# Tuning a minibinder on the loops of a cupin domain

The surface this binder covers is a patchwork of loops on a ChrR-like cupin domain-containing protein, mixing charged side chains, nonpolar ones and exposed backbone. The 93-residue minibinder meets it mainly with beta strands.

Target sequence: MPVTKEHREFHAIAMSGDGWQLPEGYKPGGGVDEKILSGSLDPEQRQGSRTRLLRFQPGVFTTKPFVHDYWEEVFLLEGDLTVGNDEEGNGGEAFVAPTYACRPPGVYHGPFKSEGGCLLLEIHYYDPA

Starting binder: NEFRLKGPKEFKAEKDGEKVRVWVAQTRDDKLSAYIMIDGKPYYPGMADIKNEEGYISAEYKKDNTNIKIEVYENSLKIEIGDDSYDLEEVKN

In silico complex, binder last:
Amino acid sequence: MPVTKEHREFHAIAMSGDGWQLPEGYKPGGGVDEKILSGSLDPEQRQGSRTRLLRFQPGVFTTKPFVHDYWEEVFLLEGDLTVGNDEEGNGGEAFVAPTYACRPPGVYHGPFKSEGGCLLLEIHYYDPA
Amino acid sequence: NEFRLKGPKEFKAEKDGEKVRVWVAQTRDDKLSAYIMIDGKPYYPGMADIKNEEGYISAEYKKDNTNIKIEVYENSLKIEIGDDSYDLEEVKN
């Protein structure tokens, strides 16, 4: 199945229910969810692009860093995000919206914490063939 | 046949109350990406070219004027951070 994005004009985005789901690599019930806005990735073929919202509830933190083989661009749209906290959610460097990150394939990042909750816009893609 | 990581791996040790955790991943262009946490403080050495050795791979990094060397074996990892050295065991998932 080809991995492409469909044309979609401006529309209201529901911030509850409708399409909010557990993102890959996050604990069930851990207070992080995602909503895919467009596209998809095919890791076996190393193809595609995906745009998503990622949301942390207030007080949520993760305990391990993340790594993946696709590019990731991230814009903090709302709230706060701390990067590099320990296993107990302490420490790290705090940022407030707006801020931006660009991660080439293979770059470790995280762990992450949000004290007040946050909303991120994320763009994932493999290099074109 | 070269030694090659088949995915991201985590290694850990505790030495004299100091907790060391290291994550490594081999990229498709043969760099070793690394993340280091010592007593809850992260160190991000980034990615470095892999040197293939007999039975292991190694990479060298420079972070904030500190030399870091990582050697990855089948089930263990050795890391040198400046004058400090740690032997870590793989965390099985």
């Amino acid at each position: 199945m080809p991995v492409t994005k469909e044309h979609r004009e401006f529309h209201a985005i529901a911030m509850s229910g409708d399409g909010w789901q557990l993102p890959e690599g996050y604990k069930p019930g851990g207070g992080v969810d995602e909503k895919i806005l467009s596209g998809s990735l095919d890791p076996e073929q190393r193809q595609g692009s995906r745009t998503r919202l990622l949301r942390f509830q207030p007080g949520v933190f993760t305990t391990k860093p993340f790594v993946h083989d696709y590019w990731e661009e991230v814009f903090l749209l709302e709230g706060d995000l701390t990067v590099g906290n320990d296993e107990e959610g302490n420490g790290g460097e705090a940022f407030v919206a707006p801020t931006y990150a660009c991660r080439p394939p293979g770059v470790y990042h995280g762990p992450f914490k949000s004290e007040g909750g946050c909303l991120l816009l994320e763009i994932h893609y493999y290099d074109p063939a | 046949n070269e030694f090659r990581l088949k995915g991201p791996k985590e290694f850990k040790a505790e030495k004299d109350g100091e907790k060391v955790r290291v994550w490594v991943a081999q990229t498709r262009d043969d760099k070793l990406s690394a993340y280091i946490m010592i007593d809850g403080k992260p160190y991000y050495p980034g990615m470095a070219d892999i040197k293939n050795e007999e039975g292991y791979i190694s990479a060298e990094y420079k972070k904030d004027n500190t030399n870091i060397k990582i050697e990855v074996y089948e089930n263990s990892l050795k890391i040198e951070i400046g004058d400090d050295s740690y032997d870590l065991e793989e965390v099985k998932n």

All structures and outcomes here are model predictions, untested by experiment. Each round changes the binder and compares it with the reference, the best design so far.

## 1. A25V

Problem: Does A25V make this a weaker binder?

Solution: Not weaker; it is predicted to be stronger. Both alanine and the larger valine rest against the target's Tyr108. Elsewhere, the binder's Gly40 gains a backbone hydrogen bond to the target's Glu87, while its Glu10 loses a salt bridge to the target's Lys64. These mixed shifts leave the cause unclear. The variant becomes the reference.

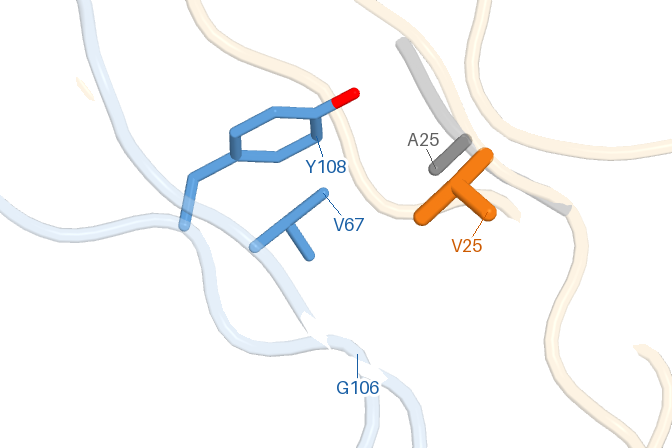
A25V beside target Val67, Gly106 and Tyr108, with the old side chain gray, the new one orange and target residues blue. These views use one predicted model apiece and draw its polar contacts as dashes; the discussion ignores those that don't recur across predictions.

## 2. V24E

Problem: Would V24E outcompete the reference for the target?

Solution: No, it is predicted to lose badly. The binder's Val24 makes a backbone hydrogen bond to the target's Tyr108, whereas the variant has no reliable docked position. Glutamate favors strands less than valine and may unsettle this one.

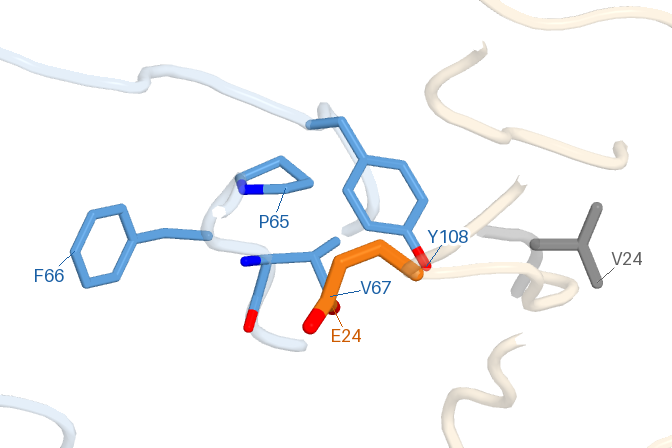
V24E laid onto the earlier design's pose, near target Pro65, Phe66, Val67 and Tyr108.

## 3. K19R+Y56S

Problem: What impact does K19R+Y56S have on binding strength?

Solution: Predicted strength increases. The reference's Lys19 has no lasting target contact, but arginine forms a salt bridge with the target's Glu87. Neither tyrosine nor serine at binder position 56 holds a contact. The bridge is a plausible explanation, though neither change is tested alone. Both are carried forward.

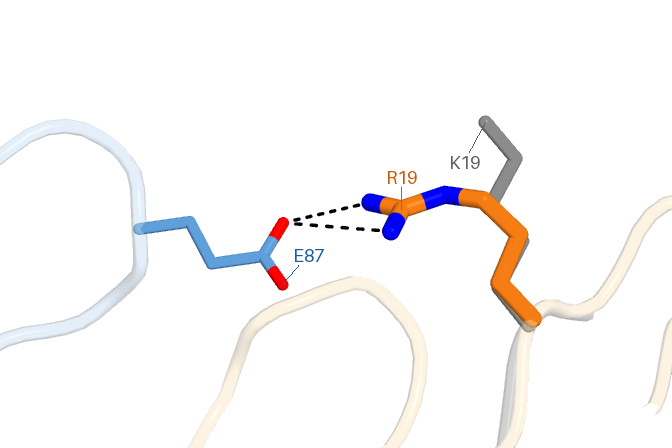
K19R beside target Glu87.

## 4. P45Q

Problem: What does P45Q do to binding?

Solution: It strengthens predicted binding. The binder's Pro45 makes no persistent contact, while glutamine hydrogen-bonds to the backbone of the target's Tyr108. That bond, or freeing a strand from proline's constraints, may outweigh the packing lost against target Glu87, Val107 and Pro111. Gln45 joins the reference.

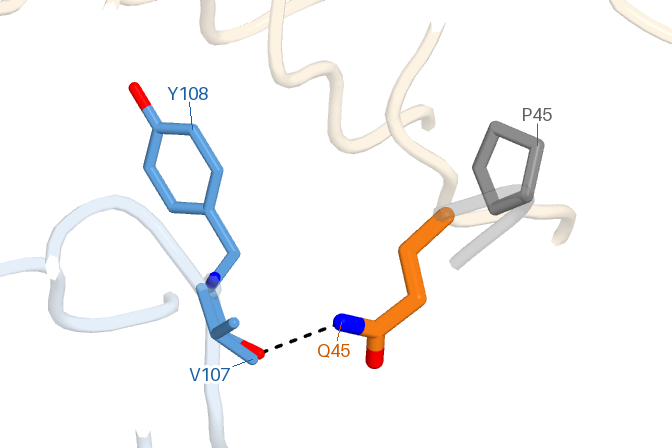
P45Q beside target Val107 and Tyr108.

## 5. M37Y+P42R

Problem: Where does M37Y+P42R land relative to the reference?

Solution: Far below it in the prediction. Tyrosine keeps Met37's contact with the target's Pro111, and adds packing and a backbone hydrogen bond at the target's Gly84. However, Pro42 lies against target Gly84, Asn85 and Asp86, and arginine retains only Gly84. Either change could be responsible, and both are dropped.

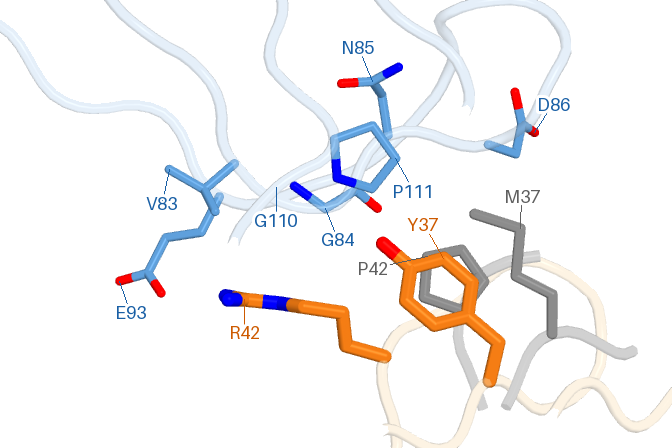
M37Y+P42R near target Gly84, Asn85, Asp86 and Pro111.

## 6. R28M

Problem: Good or bad for binding: R28M?

Solution: Neither, by prediction. The binder's loop residue Arg28 leans on the target's Arg46, bringing two positive charges together. Methionine keeps the packing without the charge, so the repulsion apparently costs little. The reference stands.

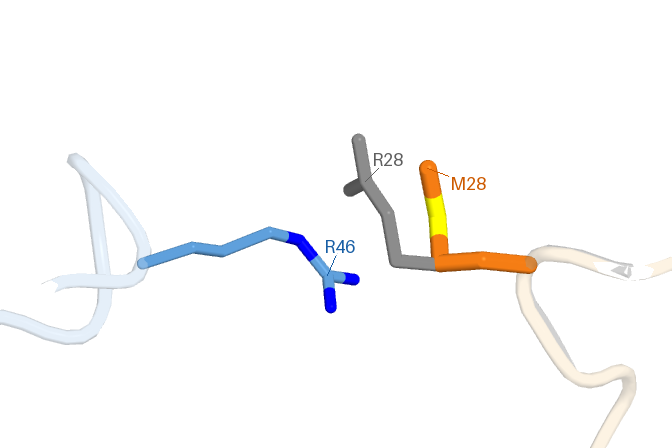
R28M beside target Arg46.

## 7. S33F

Problem: Is the binder any weaker with S33F?

Solution: Yes, it is predicted to be much weaker. The binder's Ser33 hydrogen-bonds to the backbone of target Gly106 and touches Tyr108. Phenylalanine packs against target Val107 and Tyr108 but cannot make that bond. The binder's Gln45 also loses its hydrogen bond, and Met47 its packing, suggesting that the ring crowds a snug site.

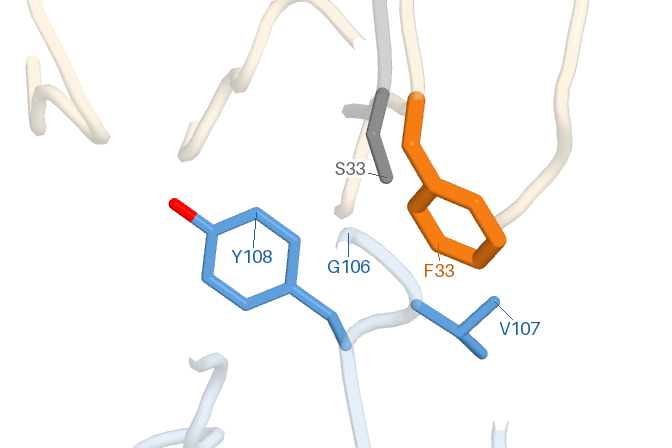
S33F beside target Gly106, Val107 and Tyr108.

## 8. Y35R

Problem: Would Y35R beat the reference to the target?

Solution: No, it is expected to lose heavily. Like the binder's Tyr35, arginine contacts target Pro65 and Tyr108 and hydrogen-bonds to the Gly110 backbone, so its own contacts do not explain the drop. A flexible, charged chain may suit this site less than a flat ring. The binder's Met37 also loses touch with the target's Pro111.

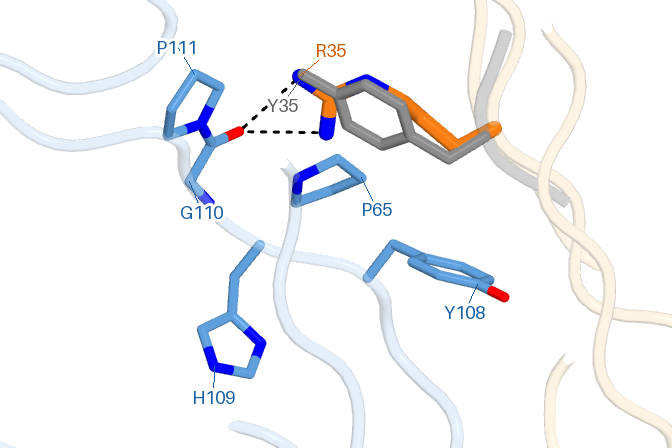
Y35R among target Pro65, Tyr108, Gly110 and Pro111.

## 9. V25A

Problem: How does V25A affect binding strength?

Solution: Predicted strength is essentially unaffected. Alanine still touches the target's Tyr108. This reversal of round 1 casts doubt on how much valine itself contributes, at least with the later changes present. Val25 stays.

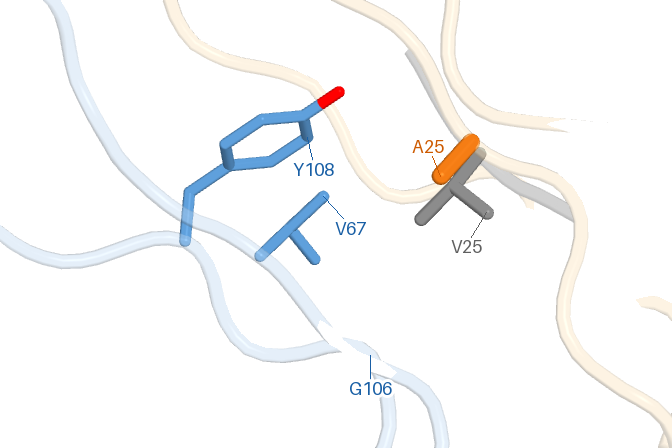
V25A beside target Val67, Gly106 and Tyr108.

## 10. Y35L

Problem: What happens to binding with Y35L?

Solution: It weakens sharply in the model. Leucine preserves the packing on target Pro65 and Tyr108 but loses the hydrogen bond to Gly110. The binder's Gln45 loses its bond too, and its Pro42 loses some packing. Since arginine keeps the Gly110 bond and also fares poorly, the site probably needs tyrosine's combination of ring and hydroxyl.

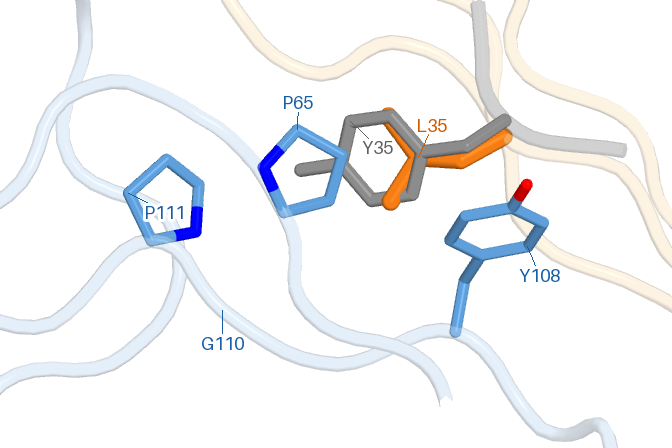
Y35L among target Pro65, Tyr108, Gly110 and Pro111.

## 11. A34V

Problem: Where does A34V stand against the reference?

Solution: On par, as modelled. Alanine and valine both only graze the target's Tyr108. Neighboring side chains on a strand point opposite ways, so this one probably faces away from the target. Ala34 remains.

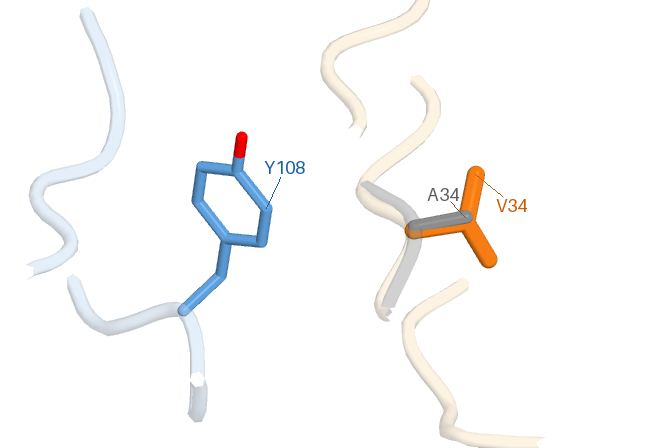
A34V near target Tyr108.

## 12. K41A

Problem: Is K41A good or bad for binding?

Solution: It is predicted to be neutral. The binder's Lys41 rests on the target's Asp86, which alanine only brushes. Despite the opposite charges, the lysine forms no salt bridge, which may be why it is dispensable. The reference is unchanged.

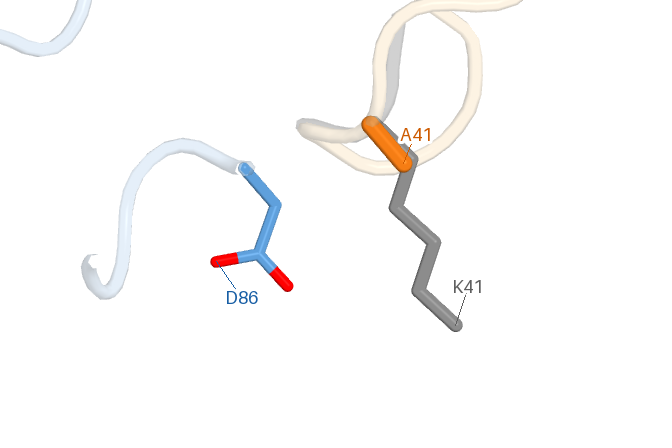
K41A beside target Asp86.

## 13. G40N

Problem: Might G40N leave the binder weaker?

Solution: Yes, weaker in the prediction. Asparagine keeps Gly40's backbone hydrogen bond with the target's Glu87 and adds another bond and packing there, so the contacts do not account for the loss. Perhaps this binder loop needs glycine's backbone freedom. Gly40 stays.

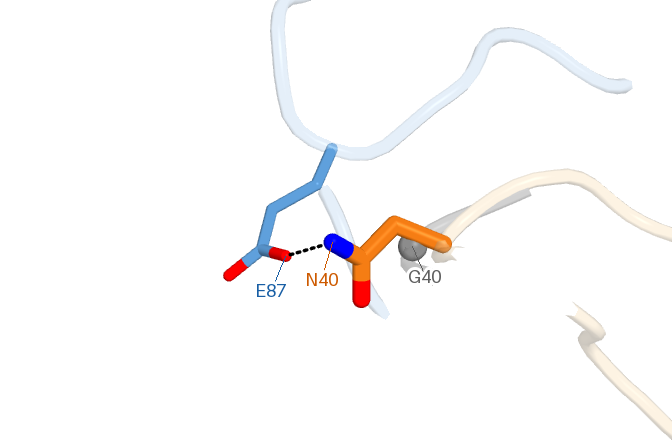
G40N beside target Glu87.

## 14. R28Q

Problem: Would R28Q win out over the reference?

Solution: Plausibly not; they are computed to be evenly matched. Like methionine, glutamine stays against the target's Arg46 and removes the like-charge pairing to no clear benefit. Arg28 is retained.

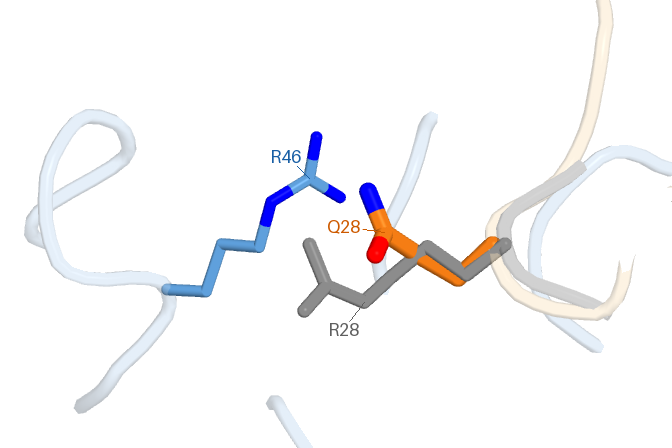
R28Q beside target Arg46.

## 15. A34I

Problem: What is the impact of A34I on binding strength?

Solution: Modelled strength holds steady. Isoleucine, like alanine, hardly reaches the target's Tyr108, while contact with the target's Gly106 passes from binder Met47 to Val25. Extra bulk here again seems to add nothing, and the reference stands.

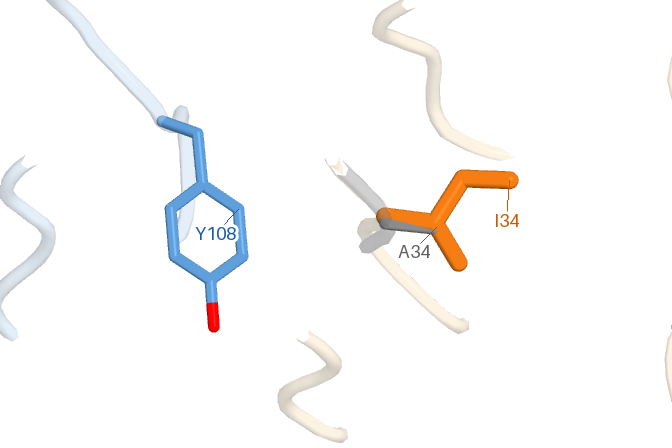
A34I near target Tyr108.

## 16. P42Y

Problem: What does P42Y do to binding?

Solution: It weakens predicted binding. The binder's Pro42 nestles against target Gly84, Asn85 and Asp86, whereas tyrosine finds no stable contact. Together with round 5, this suggests that compact proline fits this loop better than long side chains do.

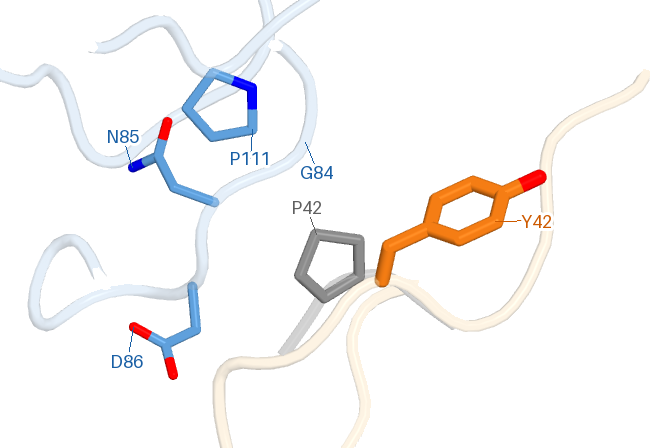
P42Y near target Gly84, Asn85, Asp86 and Pro111.

## What this target wants

The best design comes from round 4 and carries A25V+K19R+Y56S+P45Q. It is predicted to bind far better than the start, with a confidently modelled interface.

Final binder: NEFRLKGPKEFKAEKDGERVRVWVVQTRDDKLSAYIMIDGKPYYQGMADIKNEEGSISAEYKKDNTNIKIEVYENSLKIEIGDDSYDLEEVKN

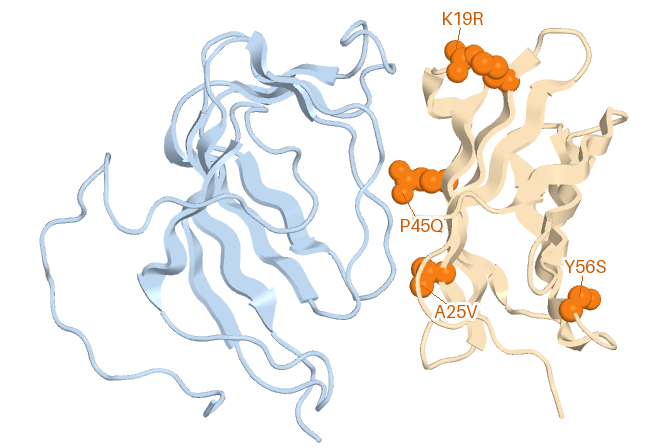
The final complex, with the target pale blue, the binder pale orange and side chains that differ from the start as orange spheres.

The predictions favor a binder that surrounds the target's Tyr108 and hydrogen-bonds to the backbone nearby. On the binder, that means small, polar Ser33 for target Gly106, aromatic Tyr35 for Pro65 and Gly110, and Gln45 and the backbone of Val24 for Tyr108. The binder's Trp23, never varied, adds packing to this patch.

Along the target's acidic loop, the predictions favor compact Pro42 against Gly84 through Asp86, flexible Gly40 beside Glu87, and probably Arg19 pairing with that same glutamate. Binder positions 25, 28, 34 and 41 tolerate the alternatives tried.

The changes to avoid are glutamate at binder position 24, a bulky ring at 33, arginine or leucine at 35, asparagine at 40, tyrosine at 42 and the pair M37Y+P42R. In these models, an added contact is no guarantee of better binding.